User: How can a nanobody grip a site where nonpolar side chains lie among charged ones, spread over strands and loops? The target is a gamma-glutamyl-gamma-aminobutyrate hydrolase family protein from Bacillota.

Target sequence: MTVRIGITCNRVGYENRLSLAYVRAVAAAGAAPLLLPVCRQKGLYRQMLKAVDALLLSGGGDLDAYHFGEEAAPTQGVVQPDRDSMELALVRAALQSKMPLLGICRGAQVLAVAAGGSLYQDLTGRAKVQHQQQAPRNYPIHSVSVSRASLLYRITGARSFRVNSFHHQAIRMPGDGMIVSAVAADGVIEAVELPGPGFALGVQWHPEWLAQDCRHAAAIFAAFSQAAECYRRRKRR

Starting nanobody: QLQLVESGGGLVQAGGSMRLSCAASRNIIDYIVGWHRQAPGKQRELVAKILWDATDYADSVKGRFTISRDNTKNTVYLQMNSLKVEDTAVYYCAARNIFGPPTYWGQGTQVTVSS

This is the structural model for those sequences.
Amino acid sequence: MTVRIGITCNRVGYENRLSLAYVRAVAAAGAAPLLLPVCRQKGLYRQMLKAVDALLLSGGGDLDAYHFGEEAAPTQGVVQPDRDSMELALVRAALQSKMPLLGICRGAQVLAVAAGGSLYQDLTGRAKVQHQQQAPRNYPIHSVSVSRASLLYRITGARSFRVNSFHHQAIRMPGDGMIVSAVAADGVIEAVELPGPGFALGVQWHPEWLAQDCRHAAAIFAAFSQAAECYRRRKRR
Amino acid sequence: QLQLVESGGGLVQAGGSMRLSCAASRNIIDYIVGWHRQAPGKQRELVAKILWDATDYADSVKGRFTISRDNTKNTVYLQMNSLKVEDTAVYYCAARNIFGPPTYWGQGTQVTVSS
Repeated sequence: MTVRIGITCNRVGYENRLSLAYVRAVAAAGAAPLLLPVCRQKGLYRQMLKAVDALLLSGGGDLDAYHFGEEAAPTQGVVQPDRDSMELALVRAALQSKMPLLGICRGAQVLAVAAGGSLYQDLTGRAKVQHQQQAPRNYPIHSVSVSRASLLYRITGARSFRVNSFHHQAIRMPGDGMIVSAVAADGVIEAVELPGPGFALGVQWHPEWLAQDCRHAAAIFAAFSQAAECYRRRKRR
Repeated sequence: QLQLVESGGGLVQAGGSMRLSCAASRNIIDYIVGWHRQAPGKQRELVAKILWDATDYADSVKGRFTISRDNTKNTVYLQMNSLKVEDTAVYYCAARNIFGPPTYWGQGTQVTVSS
């Protein structure tokens, strides 16, 4: 039976939306994508997670600074409060059950904050490389350096590779027990993970736009799908 | 192989100030460095941590304690102001490379706040 990967959505007006890039990347990895709509009823979250074998936190707007103990700076962009609340709760539940987690862009930030971390609310005047690229979404614009001790290194087999970038917020302090698995040349944190036998990885770039043409991006989705398969087998037993 | 040596502890009256130092045996610029404390009969708790220009504090010390670093001396400081009797504890310095284990610990320095 094909593993099911739940993918969180943006809320745009009265609609739930998700880029097809996520769907294509998950399907190419041999998993069934299932969209998890923004839902205010906390009592349903456990049942929603029971329907899936892994949780993918998609990209989007800003995470409200109040969730990491700060007042919002004037640079805060679009915030979706119901999405913030739901995803933080889903991450905490998934961590408790050791469900595989992949956070992409905003999703990596949500993963870090759910674990007790914090963000830089805006990189303007702080970053030394371009993190809001003008090049097409599928064009890698800057390098990352990968820790040899990380899951990300085991997945990609590479200590350095180029990634795309579309973010103005970034992880400031990683969450409790998390390690930094990649940094950009200017020291901006580009990946975080929880060490151990499970799969809990956040990446600041958008591998869903790179998965067709970049081995490192395809490898992330393949490893995530395999982790979902292992989790499904443990549940059945 | 990172060695951490705490200093600056001792006896101080409530309302007073004290500065702790954590000297590292080598460069710690890419380490999360934290101060922890353990009061008698209590579990060790995080007090403050620093990574580059990012700092975090336990709620019980916010506004009173300041963590800082001097990279030229491989040293992290904890400035403790407006000290209370409940701040009495052994204070430990801990450092972990941002890329993974291990965590290195100092041997601790006693801080005693008298009423």

Model: It has to cover nonpolar surface while finding partners for the polar groups it buries. The structures here are computed, and every effect on binding is a judgment from a model's assessment of the interface, with nothing measured. Numbering is sequential along each chain, without an antibody scheme.

User: In the binder's CDR3, Gly100 only grazes target Ile179. What does G100L do?

Model: The predicted effect is strongly positive, and this design becomes the parent sequence. Leu100 just brushes target Ala149 and Ile179, but binder Asp56 gains a salt bridge to target Arg172, and binder Pro101 settles against target Pro195. Replacing a flexible glycine may steady the loop.

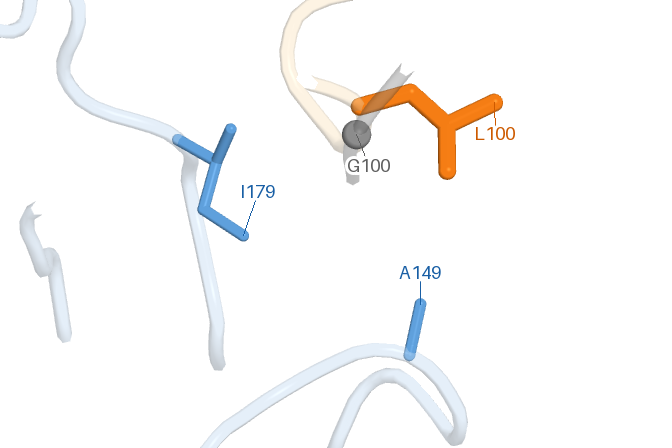
G100L beside target Ala149 and Ile179, with the old residue gray, the new one orange and target residues blue. Dashes in these pictures mark polar contacts in a single prediction; some don't hold up in repeat predictions, and the text doesn't count them.

User: Lys49 in CDR2 lies against target Met173 and forms a salt bridge with target Asp176. What about K49Q?

Model: It has a large negative predicted effect, leaving no reliable binding pose. Neutral glutamine cannot keep the salt bridge, which probably helps anchor CDR2.

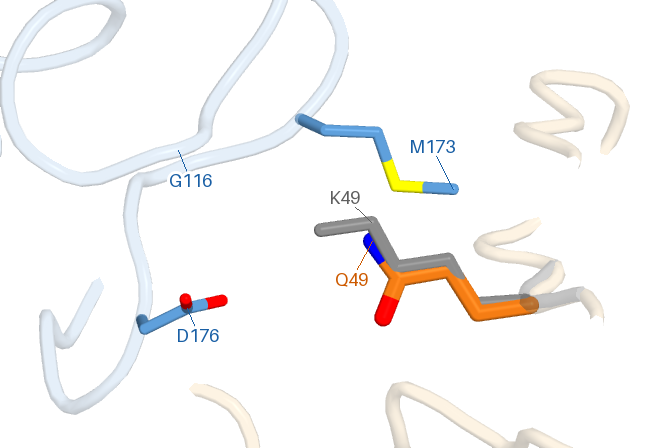
K49Q overlaid on the parent's pose, with target Gly116, Met173 and Asp176.

User: And D56L with R96Q? Binder Asp56 contacts target Arg172 and Met173, while Arg96 in CDR3 hydrogen-bonds to the backbone of target Met178.

Model: Together, their predicted effect is strongly negative. Leu56 only skims target Gly116 through Ser118, Gln96 skims target Gly177 through Ile179, and binder Trp52 leaves target Ile189. Losing the salt bridge, the hydrogen bond or both could be responsible.

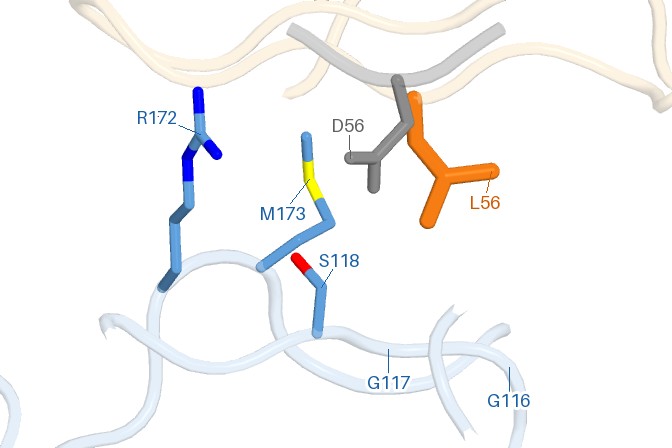
D56L with target Gly116, Gly117, Ser118, Arg172 and Met173.

User: Ala54 in CDR2 rests against target Arg172. How does A54L fare?

Model: The predicted effect is sharply negative. The nanobody cannot be placed with confidence, perhaps because leucine needs more room than this spot offers.

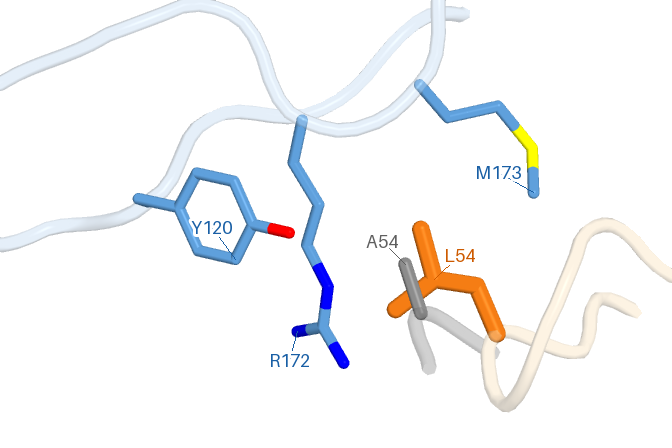
A54L with target Tyr120, Arg172 and Met173.

User: In CDR3, Ile98 and Phe99 both lean on target Val180, and Ile98 shares a backbone-to-backbone hydrogen bond with it. What happens with I98R plus F99M?

Model: This pair is strongly negative in the predictions, with no dependable pose. Putting charge against valine or removing the aromatic ring could spoil the fit, but this design cannot separate the two.

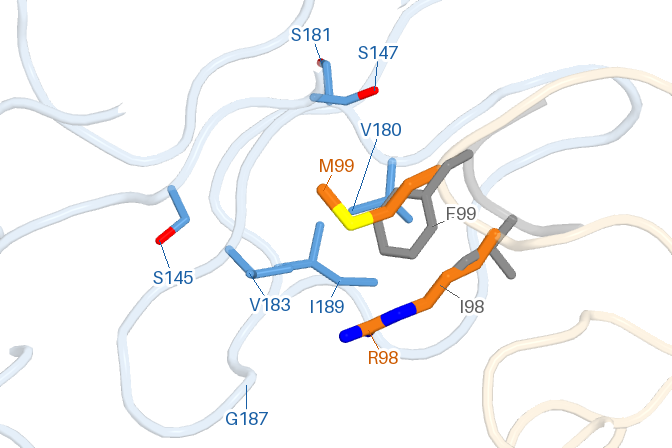
I98R and F99M with target residues including Ser147, Val180 and Val183.

User: What about I98H alone, at that same contact with target Val180?

Model: Its predicted effect is also strongly negative, and no convincing pose emerges. Histidine has the same backbone groups, so isoleucine's branched, nonpolar side chain probably helps hold the backbone pairing in place.

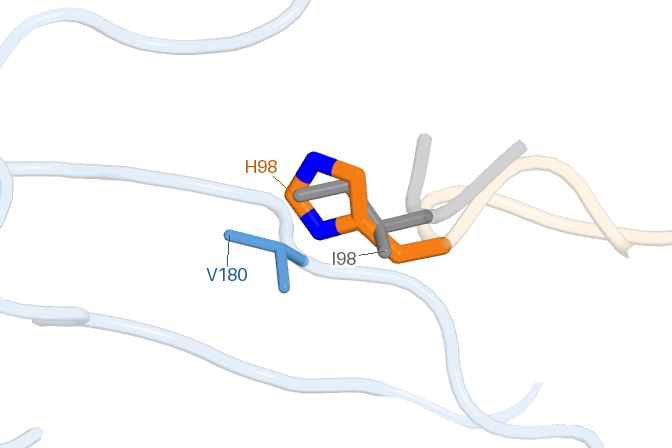
I98H overlaid on the parent's pose, beside target Val180.

User: Trp52 in CDR2 sits against target Ile189. What does W52R do?

Model: The predicted effect is positive, so W52R joins G100L in the parent sequence. Arg52 hydrogen-bonds to the backbone of target Gly187. Binder Ile32 also gains contact with target Met173, and binder Phe99 regains target Val183. A long hydrogen-bond donor seems to suit this target loop better than a bulky ring.

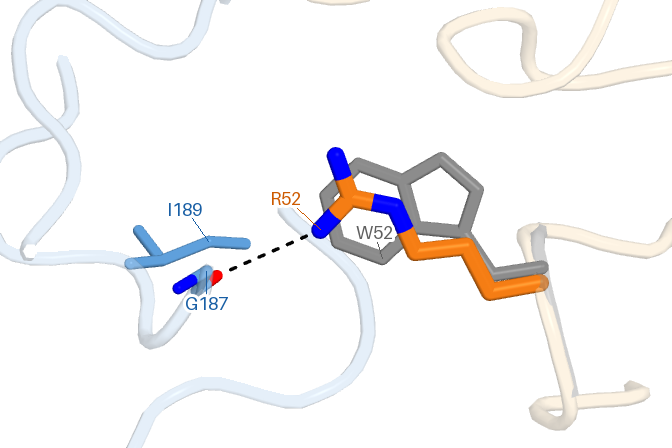
W52R with target Gly187 and Ile189.

User: With binder Arg52 now reaching target Gly187, how does R52I compare?

Model: The predicted effect is negative. Ile52 finds no lasting contact, presumably because its shorter side chain cannot donate a hydrogen bond.

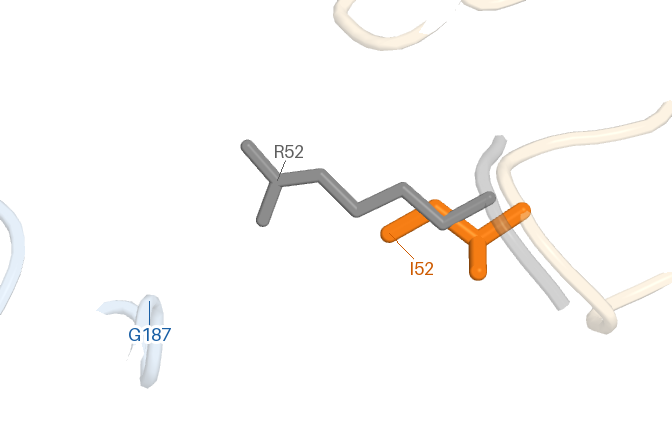
R52I near target Gly187.

User: Leu51 in CDR2 touches target Met173, and binder Phe99 covers target Ser147, Val180 and Val183. What about L51R with F99Y?

Model: A large negative effect is predicted, and the pose becomes uncertain. Both substitutions add polarity at largely nonpolar contacts, so either could be at fault.

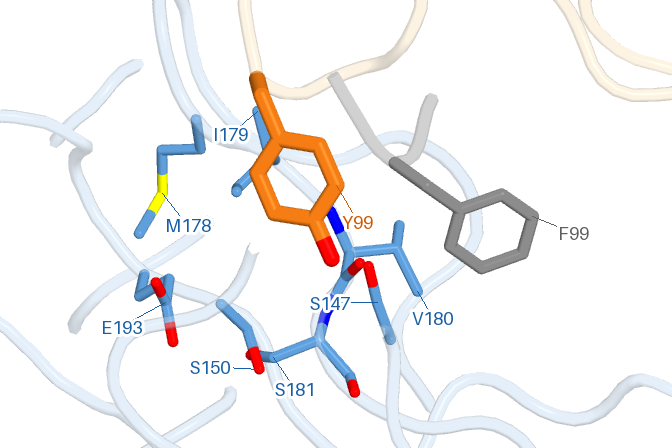
F99Y overlaid on the parent's pose, with target residues including Ser147, Ile179 and Val180.

User: What if R52T replaces the binder arginine that bonds to target Gly187?

Model: That has a negative predicted effect. Thr52 only grazes target Tyr120, binder Asp53 loses its hydrogen bond to that tyrosine, and binder Ile32 loses target Met173. Threonine can donate a hydrogen bond but is probably too short to replace arginine's.

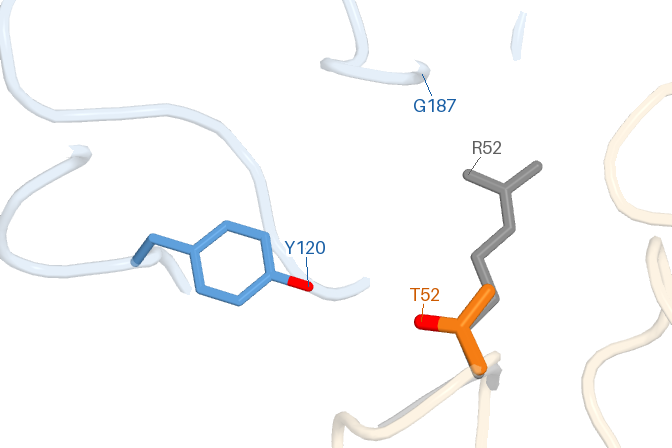
R52T with target Tyr120 and Gly187.

User: Thr55 in CDR2 brushes target Arg172, and binder Arg96 bonds to the backbone of target Met178. How does T55Y with R96F fare?

Model: The predicted effect is strongly negative. Tyr55 lightly touches target Met173, while Phe96 lies against target Ile179. That packing may be a poor exchange for the hydrogen bond, though T55Y could contribute.

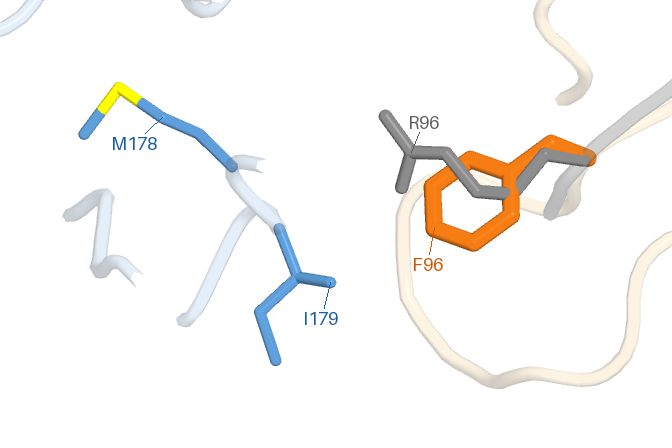
R96F with target Met178 and Ile179.

User: And I32L with T55W? Ile32 in CDR1 contacts target Met173 and Pro174, while binder Thr55 just reaches target Arg172.

Model: This design comes out negative in the predictions. Leu32 keeps target Met173 but loses Pro174, and Trp55 merely skims target Arg172 and Met173. Leucine's different branching may fit less well, or tryptophan may add unhelpful bulk.

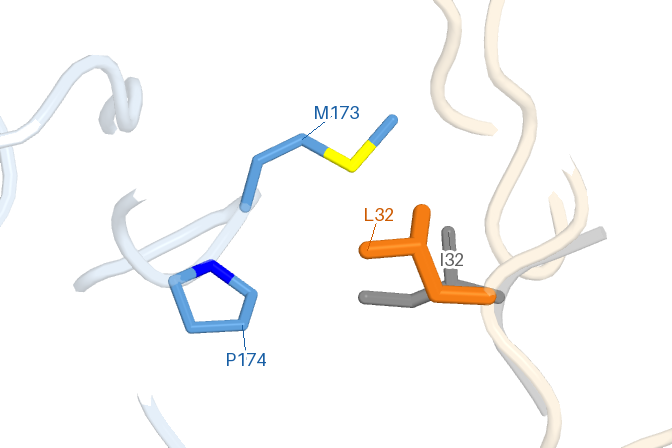
I32L with target Met173 and Pro174.

User: What does A54V do where binder Ala54 meets target Arg172?

Model: Its predicted effect is strongly negative. Val54 touches target Tyr120, Arg172 and Met173, but neighboring binder Asp53 loses both its hydrogen bond to target Tyr120 and its salt bridge to target Arg126. Together with A54L, this suggests that extra bulk here displaces useful polar contacts.

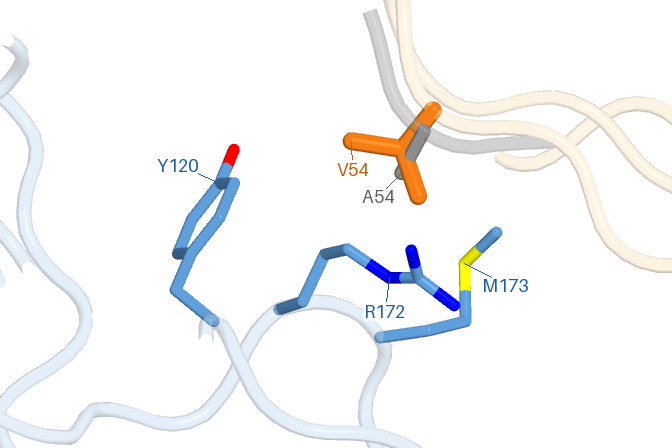
A54V with target Tyr120, Arg172 and Met173.

User: Binder Lys49 still contacts target Met173 and Asp176, while binder Asp56 has no stable partner in the current parent sequence. What about K49R with D56E?

Model: The predicted effect is roughly neutral, so neither is kept. Arg49 preserves the packing and salt bridge and adds a hydrogen bond to the backbone of target Gly116. Glu56 hydrogen-bonds to target Ser118 and rests on target Met173. Conserved charges may explain the tolerance, but the contacts do not explain the lack of gain.

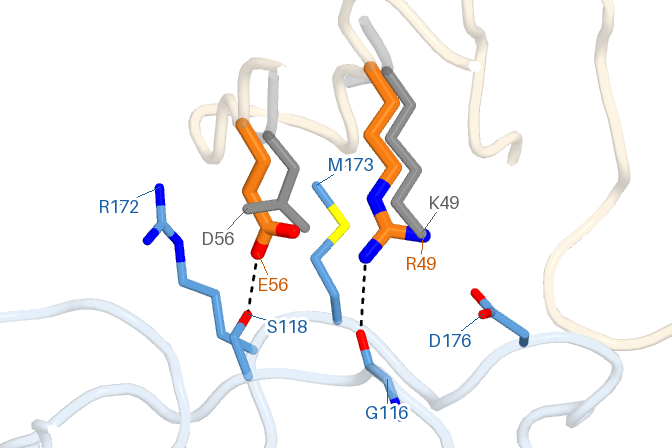
K49R and D56E with target Gly116, Ser118, Arg172, Met173 and Asp176.

User: Binder Leu100 lightly touches target Ala149 and Ile179. How does L100Y compare?

Model: Essentially no change is predicted, and leucine stays. Tyr100 lies more fully against target Ala149, which fits the idea that replacing glycine matters more here than the exact packing.

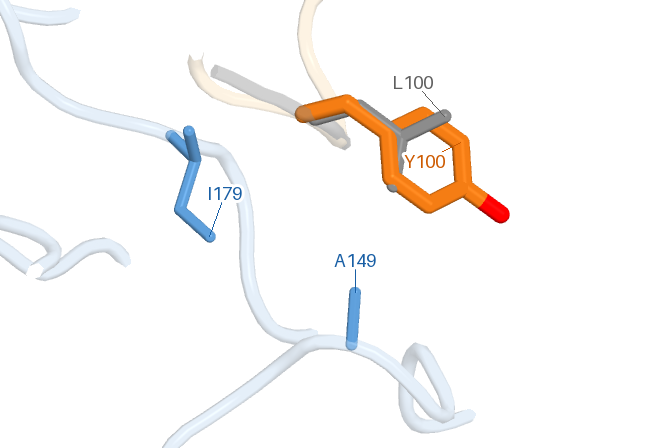
L100Y with target Ala149 and Ile179.

User: Ile50 in CDR2 grazes target Met173, and Pro101 in CDR3 rests on target Pro195. What happens with I50T plus P101I?

Model: The predicted effect is positive, and both enter the parent sequence. Thr50 and Ile101 keep the same partners as their predecessors, so the contacts do not explain the gain, and neither substitution can be credited alone.

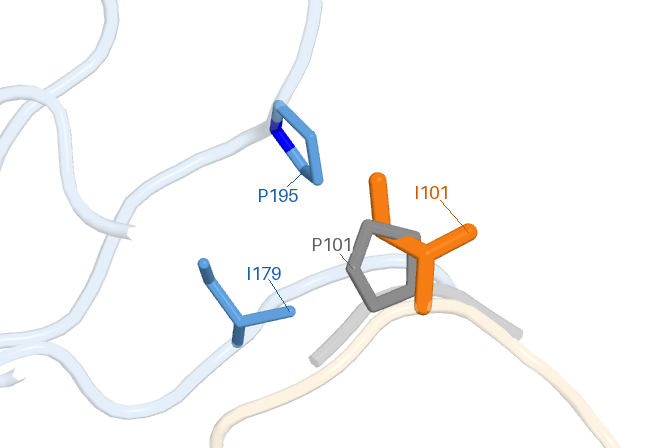
P101I with target Ile179 and Pro195.

User: What about R96E, where binder Arg96 bonds to the backbone of target Met178?

Model: The predicted effect is strongly negative, with no trustworthy pose. Glutamate reverses the charge and cannot donate to a backbone carbonyl. Loss of arginine's bond would also fit the designs containing R96Q and R96F.

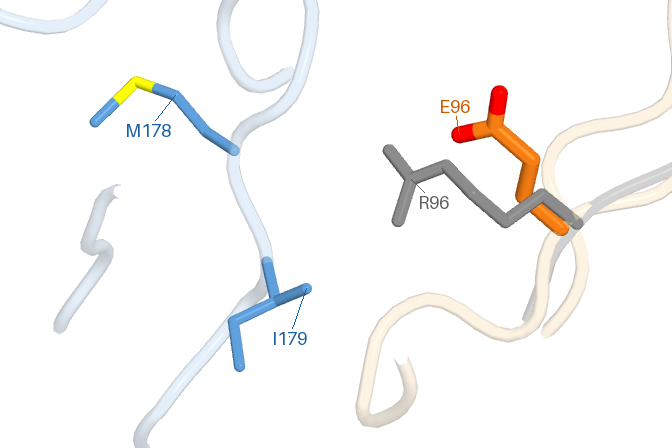
R96E with target Met178 and Ile179.

User: Which design is best overall?

Model: The one carrying I50T, W52R, G100L and P101I. Relative to the start, the predicted effect is strongly positive, and the interface is modelled with confidence.

Final sequence: QLQLVESGGGLVQAGGSMRLSCAASRNIIDYIVGWHRQAPGKQRELVAKTLRDATDYADSVKGRFTISRDNTKNTVYLQMNSLKVEDTAVYYCAARNIFLIPTYWGQGTQVTVSS

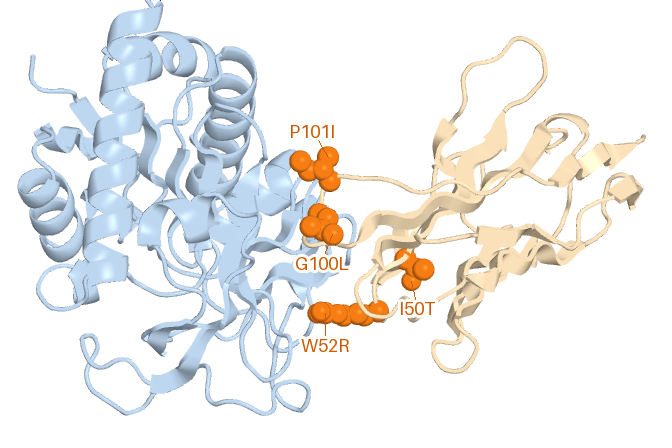
The whole final complex, with the target pale blue, the binder pale orange and side chains changed from the start as orange spheres.

User: What does this target want from a binder?

Model: The predictions favor nonpolar packing supported by well-placed polar bonds. Binder Ile32 and Leu51 cover target Met173, binder Ile98 and Phe99 cover target Val180, and binder Ile101 meets target Pro195.

Around these, they favor a positive charge at binder position 49 for target Asp176, and arginines at 52 and 96 for the target backbone at Gly187 and Met178. A small residue at binder position 54 appears to let Asp53 reach target Tyr120 and Arg126. At binder position 100, leucine is preferred over glycine, and tyrosine does about as well.

They disfavor removing the charge at binder position 49, enlarging Ala54, replacing either of those arginines, or putting polar side chains at 98. Added contacts alone do not ensure better predicted binding, especially when they cost an existing hydrogen bond or salt bridge.